Designing an antibody against a DUF493 family protein

The target, a DUF493 family protein from a Flavobacteriales bacterium, poses a mixed chemical problem. Its strands, helices and loops present greasy side chains next to lysines and an arginine, so a binder must cover nonpolar surface while accommodating charges that are costly to take out of water. The binder here is an antibody Fv with heavy and light chains. All structures and outcomes below are computed, and no affinity has been measured.

Target sequence: MRIFAADMDDEKREDLRQKLEAFHTWPSVYIYKFIFPTDIDKLAELKERFPEDVEYSLKSSSTGKYTSVTIKEMVLSADVIFQRYEDVSEIEGIISL

Starting antibody: VH: EVKLHQSGAELVNPGASVKISCKAPGYLSSKHLIEWVKQRPGHGLEWIGEIVPAIDWTNYNEKFKDKATFTADTSSNTAYMQLSSLTSDDSAVYYCAKGYFAYWGQGTTVTVSS VL: DIELTQSPSSMYASLGERVTITCKASQDIYNNVNWFQQKPGKSPKTLIYHGMLLEDGVPSRFSGSGSGQDYSLIISSLEFEDMGIYYCLQSFDDELTFGGGTKLELK

Predicted complex (target, then binder):
């Protein structure tokens, strides 16, 4: 778990947001990593939650059963990151790292 | 403090394999990465790779892809790293870490005899 | 892959001195930097994650700063217990890389 968790409670989320706003220069690049059972429809659902111009790269597990995607997004604030995790949480079977 | 417990020191012959265990308190869920790190004297720290234990997803440093193999047993909350075809360069202390390096194992010393 | 150049490789400092250790990346890494302390015979311990966030239980004399390619670990007032080796780590790409380490010794 890098610095955000999809199940972070509101108090911890607000504390992290305040720290990031105090120290970060915006815009910045945030890295998301998601893992899901290999499925082109799952990948399409995931991509719909992000701007078309984000950088992403895919990697298959050794058996091909799972796909990981790394997404690099230029974000204007911590709130954008929280929103992305919330949006992705609506998709069943996605593991957020 | 929560600590990971690794298996004990190993003295092994060249060409052999060794399997290091890393037991985590609590559950090894799909949200938990286990990281593996190598430290040779005088060479600092090297990242070997990572596993998501619940789904057996792995990501290896290219340097170690033919050396290390990660597995896990979520029923026993234990992750494993196997090192194959051992040489003297594999003599090191090996660490596991959890919570994106928030928690570390105590290290496992592997000594490959000459 | 992303290289980290850590400076200095070793240093001496006095109790109460402000200490700065630097980590330079071969490309922008956007605060995807962790800092670790390793005392002799011990496992590494995380001090700082995401460039500037202090891990729980770490004394407030430790801080992290930086942006782009240039990152620093700062000890505002050196304590005797702070001797050891310090490492940076980048996590911007899929292959994590440690810096070479900085040995900090009491003068």

Residues are numbered sequentially along each chain, without an antibody numbering scheme. Each variant is made from and compared with the parent, the best design up to that point.

Q: What happens with isoleucine in place of heavy Val52, in CDR-H2?

A: The variant scores level with the parent, which stays. Valine rests against target Leu97, whereas the longer isoleucine only grazes target Leu97 and Ile35 in a shifted pose. Heavy Glu50 loses its salt bridge to target Lys33 while light Asp94 gains one to target Lys59, changes that may offset each other.

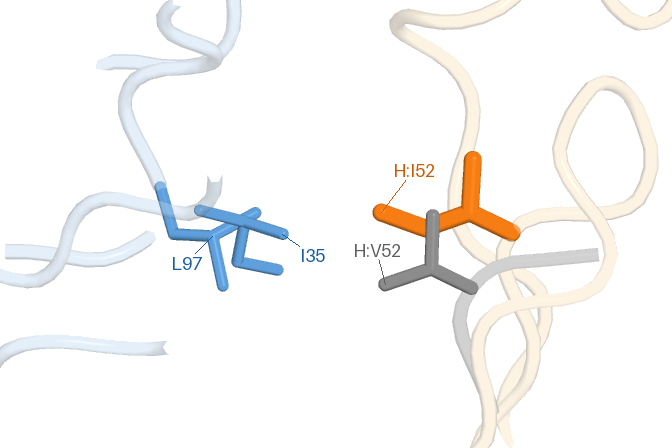
Isoleucine in place of heavy Val52 near target Ile35 and Leu97, with the old side chain gray, the new one orange and target residues blue. These views use one predicted model apiece and draw its polar contacts as dashes; some don't hold up in repeat predictions, and the text doesn't count them.

Q: What about serine in place of light Tyr30, in CDR-L1?

A: This is a predicted loss, and the tyrosine stays. Its ring lies against the target strand at Ser28 and Val29, which serine hardly reaches. Light Phe92 also loses touch with target Val29. A small polar side chain probably leaves this patch uncovered.

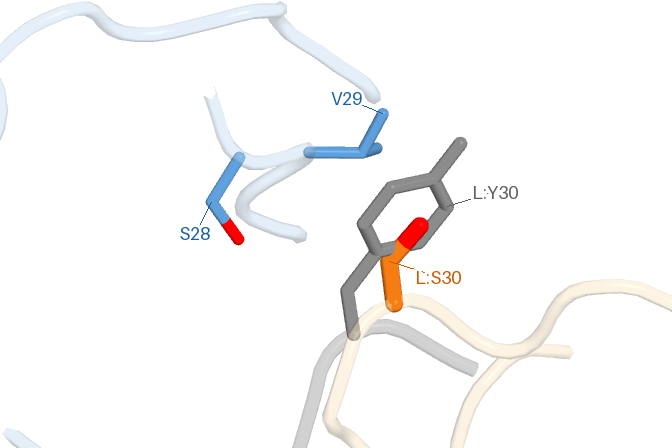
Serine in place of light Tyr30, with target Ser28 and Val29.

Q: How does valine in place of heavy Trp57, in CDR-H2, fare?

A: The calculation has no clear preference, so the parent is kept. Tryptophan touches target Ile35, Ser61 and Ser68; valine keeps Ile35 and trades the serines for Tyr66. Light Asp94 loses a hydrogen bond to target Thr70. A modest nonpolar group appears sufficient here.

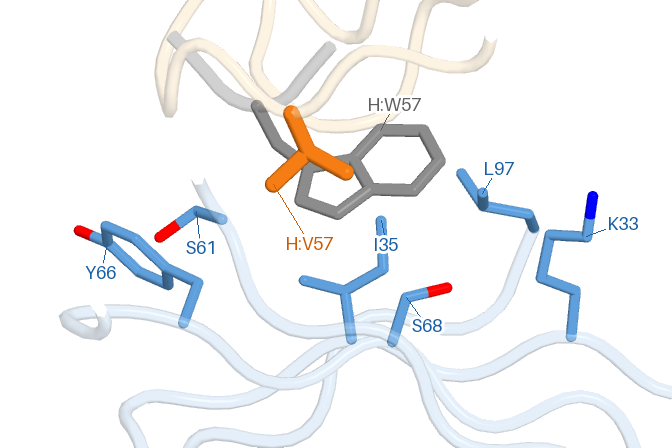
Valine in place of heavy Trp57, with target Ile35, Ser61, Tyr66 and Ser68.

Q: What follows from phenylalanine in place of heavy Leu33, valine in place of heavy Ile55 and leucine in place of light Tyr49?

A: The modelled interface deteriorates, and none is retained. In CDR-H1, phenylalanine keeps target Leu97 and adds target Lys33, whose salt bridge to heavy Glu50 disappears. In CDR-H2, the shorter valine holds target Ile35 and Tyr66 but drops Ile95. The framework leucine still meets target Ile3. Crowding or lost nonpolar contact could be responsible, but this variant cannot separate them.

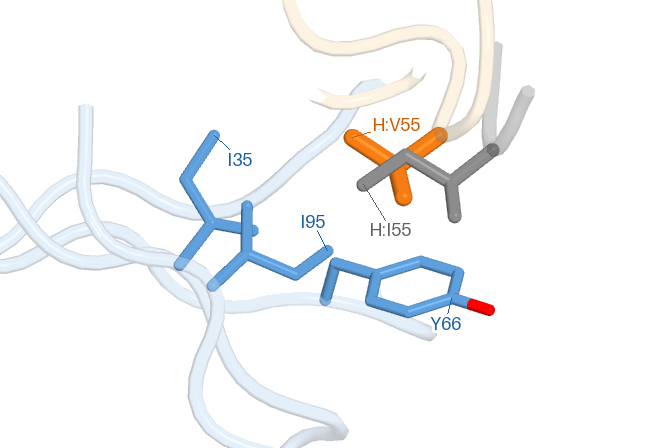
Valine in place of heavy Ile55, with target Ile35, Tyr66 and Ile95.

Q: What does leucine in place of light Tyr49 do alone?

A: It leaves predicted binding about the same and is not adopted. Leucine covers target Ile3 as tyrosine does, and new hydrogen bonds from heavy Asp56 to target Ser61 and Thr63 bring no net benefit. The previous loss therefore probably stems from the heavy edits or from the combination.

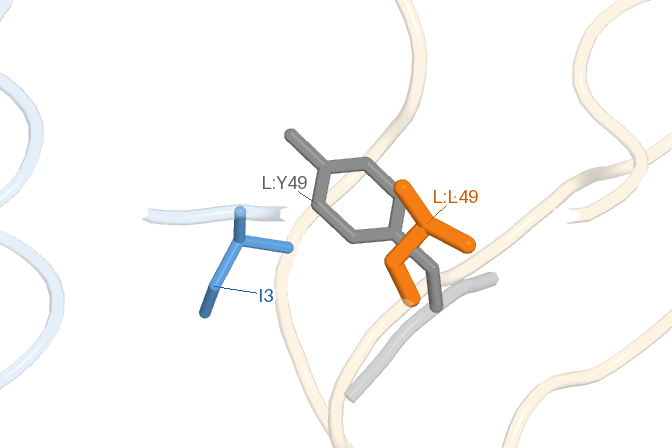
Leucine in place of light Tyr49, with target Ile3.

Q: And arginine in place of light Tyr30?

A: The variant scores far below the parent and is dropped. Arginine gives up target Ser28 and only brushes Val29. The pose shifts, heavy Leu33 and Val52 leave target Leu97, and heavy Glu50 switches from target Lys33 to Arg2. Like serine, arginine lacks the aromatic face this strand seems to need, and its positive charge may be an added burden on a site bearing lysines.

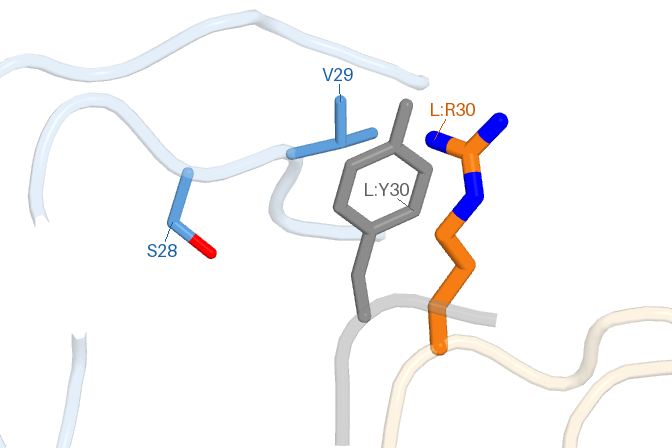
Arginine in place of light Tyr30, with target Ser28 and Val29.

Q: What comes of tryptophan in place of light Tyr49?

A: There is no clear predicted change, and the parent stands. The larger ring keeps target Ile3 and reaches Leu16 on a helix. Meanwhile heavy Ile55 loses target Ile35, and the bridge from heavy Glu50 to target Lys33 breaks. This position seems to accept nonpolar side chains of quite different sizes.

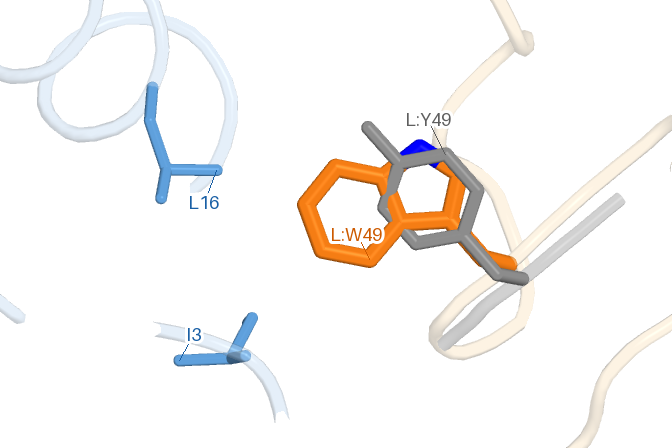
Tryptophan in place of light Tyr49, with target Ile3 and Leu16.

Q: What is the effect of proline in place of heavy Leu33?

A: It is predicted to strengthen binding, and this variant becomes the parent. Proline touches target Leu97 as leucine does, but the pose moves. Heavy Lys31 meets target Ile95, and heavy Glu35 and Glu50 form salt bridges with target Arg2, Glu50 leaving target Lys33. Proline is compact and restricts the backbone, so the benefit may come from how it shapes CDR-H1 and seats the antibody.

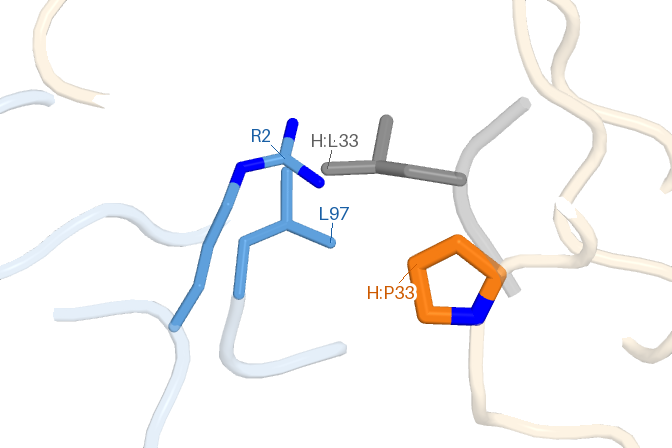
Proline in place of heavy Leu33, with target Arg2 and Leu97.

Q: How about phenylalanine in place of heavy Trp57, with tyrosines in place of light Asp56 and Asp93?

A: The set is disfavored by the calculation and discarded. Phenylalanine keeps target Ile35 and Tyr66 but misses Leu97, which tryptophan reaches in this parent. In CDR-L2, removing Asp56 ends a likely repulsion from target Asp15 but also a salt bridge to target Lys19, and tyrosine finds no steady partner. In CDR-L3, Tyr93 loses the aspartate's backbone hydrogen bond to target Lys33. Light Tyr30 also parts from target Lys72. Any of these losses could contribute.

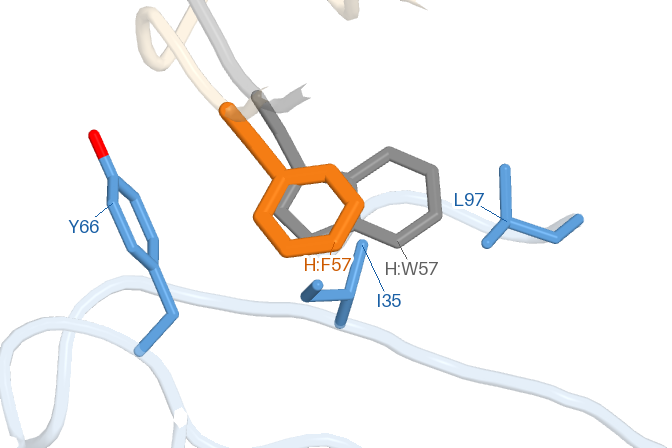
Phenylalanine in place of heavy Trp57, with target Ile35, Tyr66 and Leu97.

Q: What happens with glutamate in place of light Ser91, in CDR-L3?

A: The modelled interface holds steady, and the serine stays. Serine only skims target Arg2 and Lys33, while the glutamate makes a backbone hydrogen bond to Lys33 without a salt bridge. Target Arg2 exchanges heavy Glu35 and Glu50 for light Glu55, so charge pairs seem to be rearranged to no advantage.

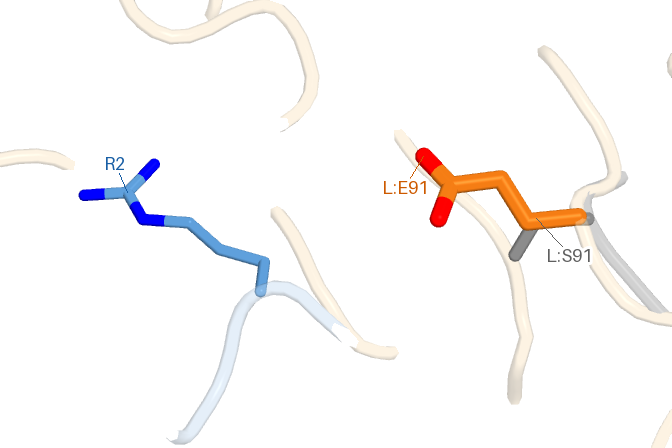
Glutamate in place of light Ser91, with target Arg2.

Q: And tryptophan in place of light Ser91?

A: It scores alongside the parent and is not kept. The ring lies against target Arg2, and the backbone hydrogen bond to target Lys33 appears again, suggesting that it needs no particular side chain. Light Asn32 loses target Met1 and light Tyr49 loses target Leu16, perhaps cancelling the new contacts.

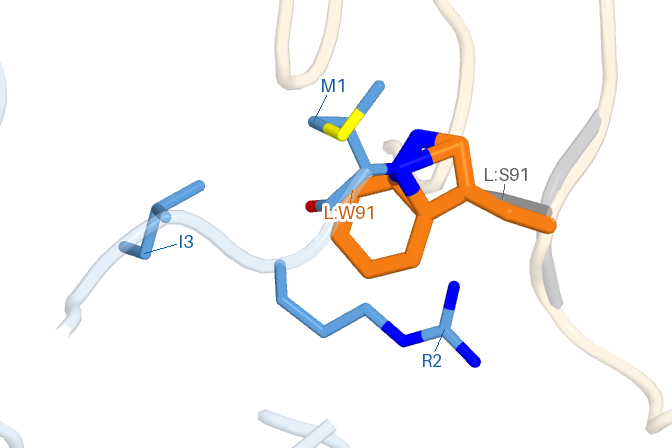
Tryptophan in place of light Ser91, with target Met1, Arg2 and Ile3.

Q: What results from tyrosine in place of heavy Glu35, threonine in place of light Asn31 and glutamine in place of light Asp93?

A: Predicted binding is essentially unchanged, and the parent remains. In CDR-L1, threonine settles against target Phe23 and His24, where asparagine only grazes His24. Glutamine preserves the backbone hydrogen bond to target Lys33. Heavy Tyr35 finds no lasting contact, and as the pose shifts, target Arg2 loses its bridges to heavy positions 35 and 50. Either those bridges matter little or the new packing compensates.

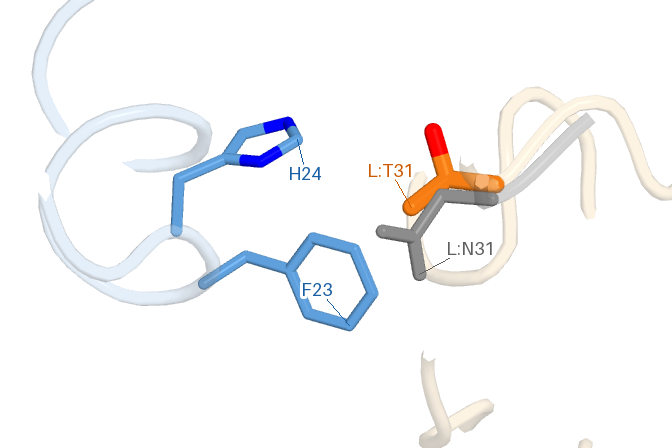
Threonine in place of light Asn31, with target Phe23 and His24.

Q: What results from glutamate in place of heavy His32, tyrosine in place of light Asn31 and leucine in place of light Phe92?

A: Together they give a predicted gain, and all pass into the new parent. In CDR-H1, glutamate exchanges histidine's contacts with target Ala5 and Asp7 for a salt bridge to target Arg2, taking over from heavy Glu35 and Glu50 in a shifted pose. Tyrosine covers target Phe23 and His24, a plausible aromatic match. In CDR-L3, leucine retains phenylalanine's contact with target Ile31 and backbone hydrogen bond to target Lys33. No edit can be credited individually.

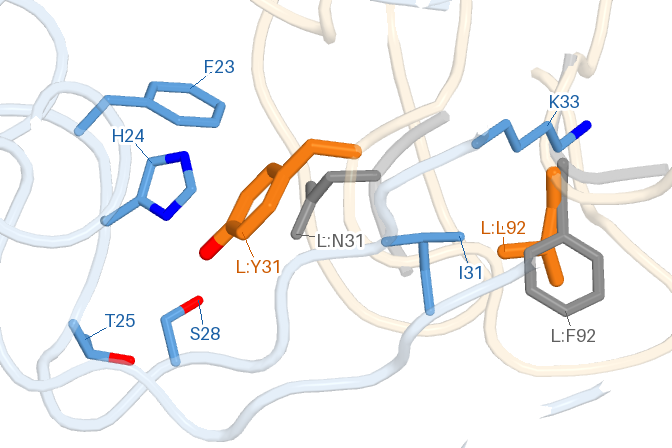
Leucine in place of light Phe92 and tyrosine in place of light Asn31, with target Phe23, His24, Ile31 and Lys33.

Q: How does valine in place of heavy Trp57 fare in this parent?

A: Again it scores about the same, and tryptophan stays. Valine keeps target Ile35 and Tyr66, loses Leu97 and picks up Ser61. A similar result in two backgrounds suggests that the large ring is dispensable.

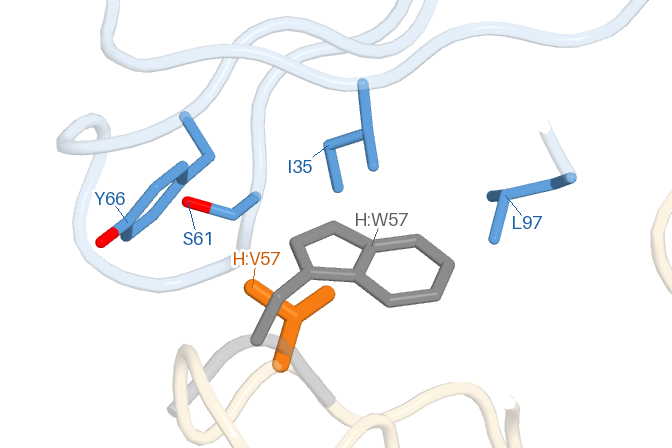
Valine in place of heavy Trp57, with target Ile35, Ser61, Tyr66 and Leu97.

Q: What about valine in place of heavy Pro33, tyrosine in place of heavy Ile55 and phenylalanine in place of heavy Tyr100?

A: They are predicted to weaken binding and are set aside. Valine scarcely reaches proline's partner, target Leu97. Tyr55 swaps target Ile35 for Pro37 and adds a hydrogen bond to the backbone of target Gly93. In CDR-H3, phenylalanine keeps target Met1 but loses Arg2, Leu97 and, lacking a hydroxyl, the hydrogen bond to the Ser96 backbone. Heavy Glu32's bridge to target Arg2 also breaks. A looser hold on the target's chain ends may explain the loss, though no edit is isolated.

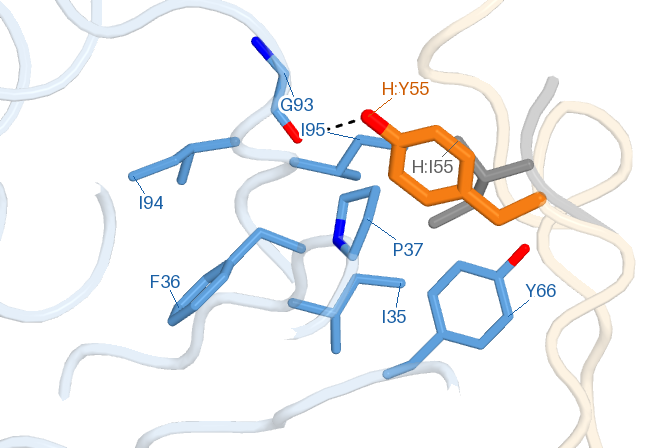
Tyrosine in place of heavy Ile55, with target Ile35, Pro37, Tyr66, Gly93 and Ile95.

Q: What comes of leucine in place of heavy Ile55, threonine in place of light Asn32 and asparagine in place of light Asp94?

A: The calculation finds neither gain nor loss, so the parent is retained. Leucine reproduces isoleucine's contacts with target Ile35, Tyr66 and Ile95. In CDR-L1, threonine fits against target Ile31, which asparagine hardly meets. In CDR-L3, Asn94 trades the salt bridge to target Lys59 for a hydrogen bond to target Ser68. Small gains and losses may balance.

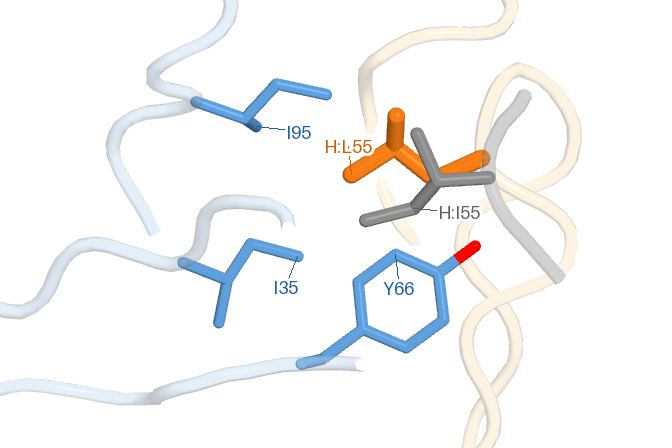
Leucine in place of heavy Ile55, with target Ile35, Tyr66 and Ile95.

The best design overall carries heavy Glu32 and Pro33 with light Tyr31 and Leu92. It scores far above the start, and its interface is predicted with confidence.

Final antibody: VH: EVKLHQSGAELVNPGASVKISCKAPGYLSSKEPIEWVKQRPGHGLEWIGEIVPAIDWTNYNEKFKDKATFTADTSSNTAYMQLSSLTSDDSAVYYCAKGYFAYWGQGTTVTVSS VL: DIELTQSPSSMYASLGERVTITCKASQDIYYNVNWFQQKPGKSPKTLIYHGMLLEDGVPSRFSGSGSGQDYSLIISSLEFEDMGIYYCLQSLDDELTFGGGTKLELK

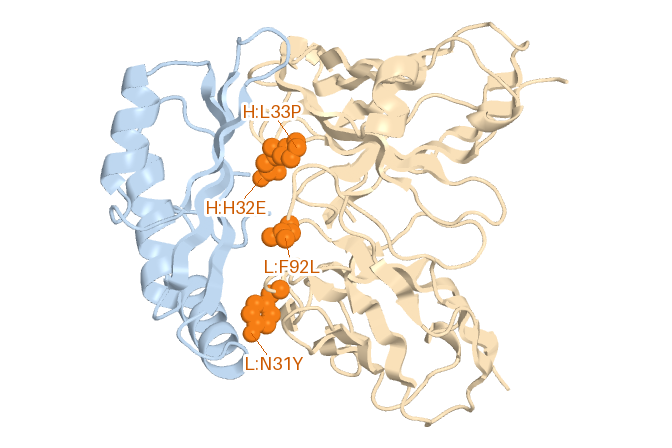
The whole final complex, with the target pale blue, the antibody pale orange and side chains that differ from the start as orange spheres.

For this target, the predictions most clearly favor tyrosine at light 30, covering target Val29, Ile31 and Lys72, and proline at heavy 33, against target Leu97. They also favor, as a set, an acid at heavy 32 for target Arg2, an aromatic ring at light 31 for target Phe23 and His24, and leucine at light 92 for target Ile31.

In the final model, heavy Tyr100 spans the target's chain ends, heavy 55 covers target Ile35, Tyr66 and Ile95, where isoleucine or leucine appears to fit, and light 91 to 93 make backbone hydrogen bonds to target Lys33. Heavy 57 and light 49 accept varied nonpolar side chains, and extra bulk at heavy 52, light 49 or light 91 brings no predicted gain.

The calculations argue against serine and especially arginine at light 30. Less directly, since the evidence comes from combined edits, they caution against replacing heavy Pro33, removing the hydroxyl of heavy Tyr100, putting valine or tyrosine at heavy 55, or exchanging light Asp56 and Asp93 for tyrosines.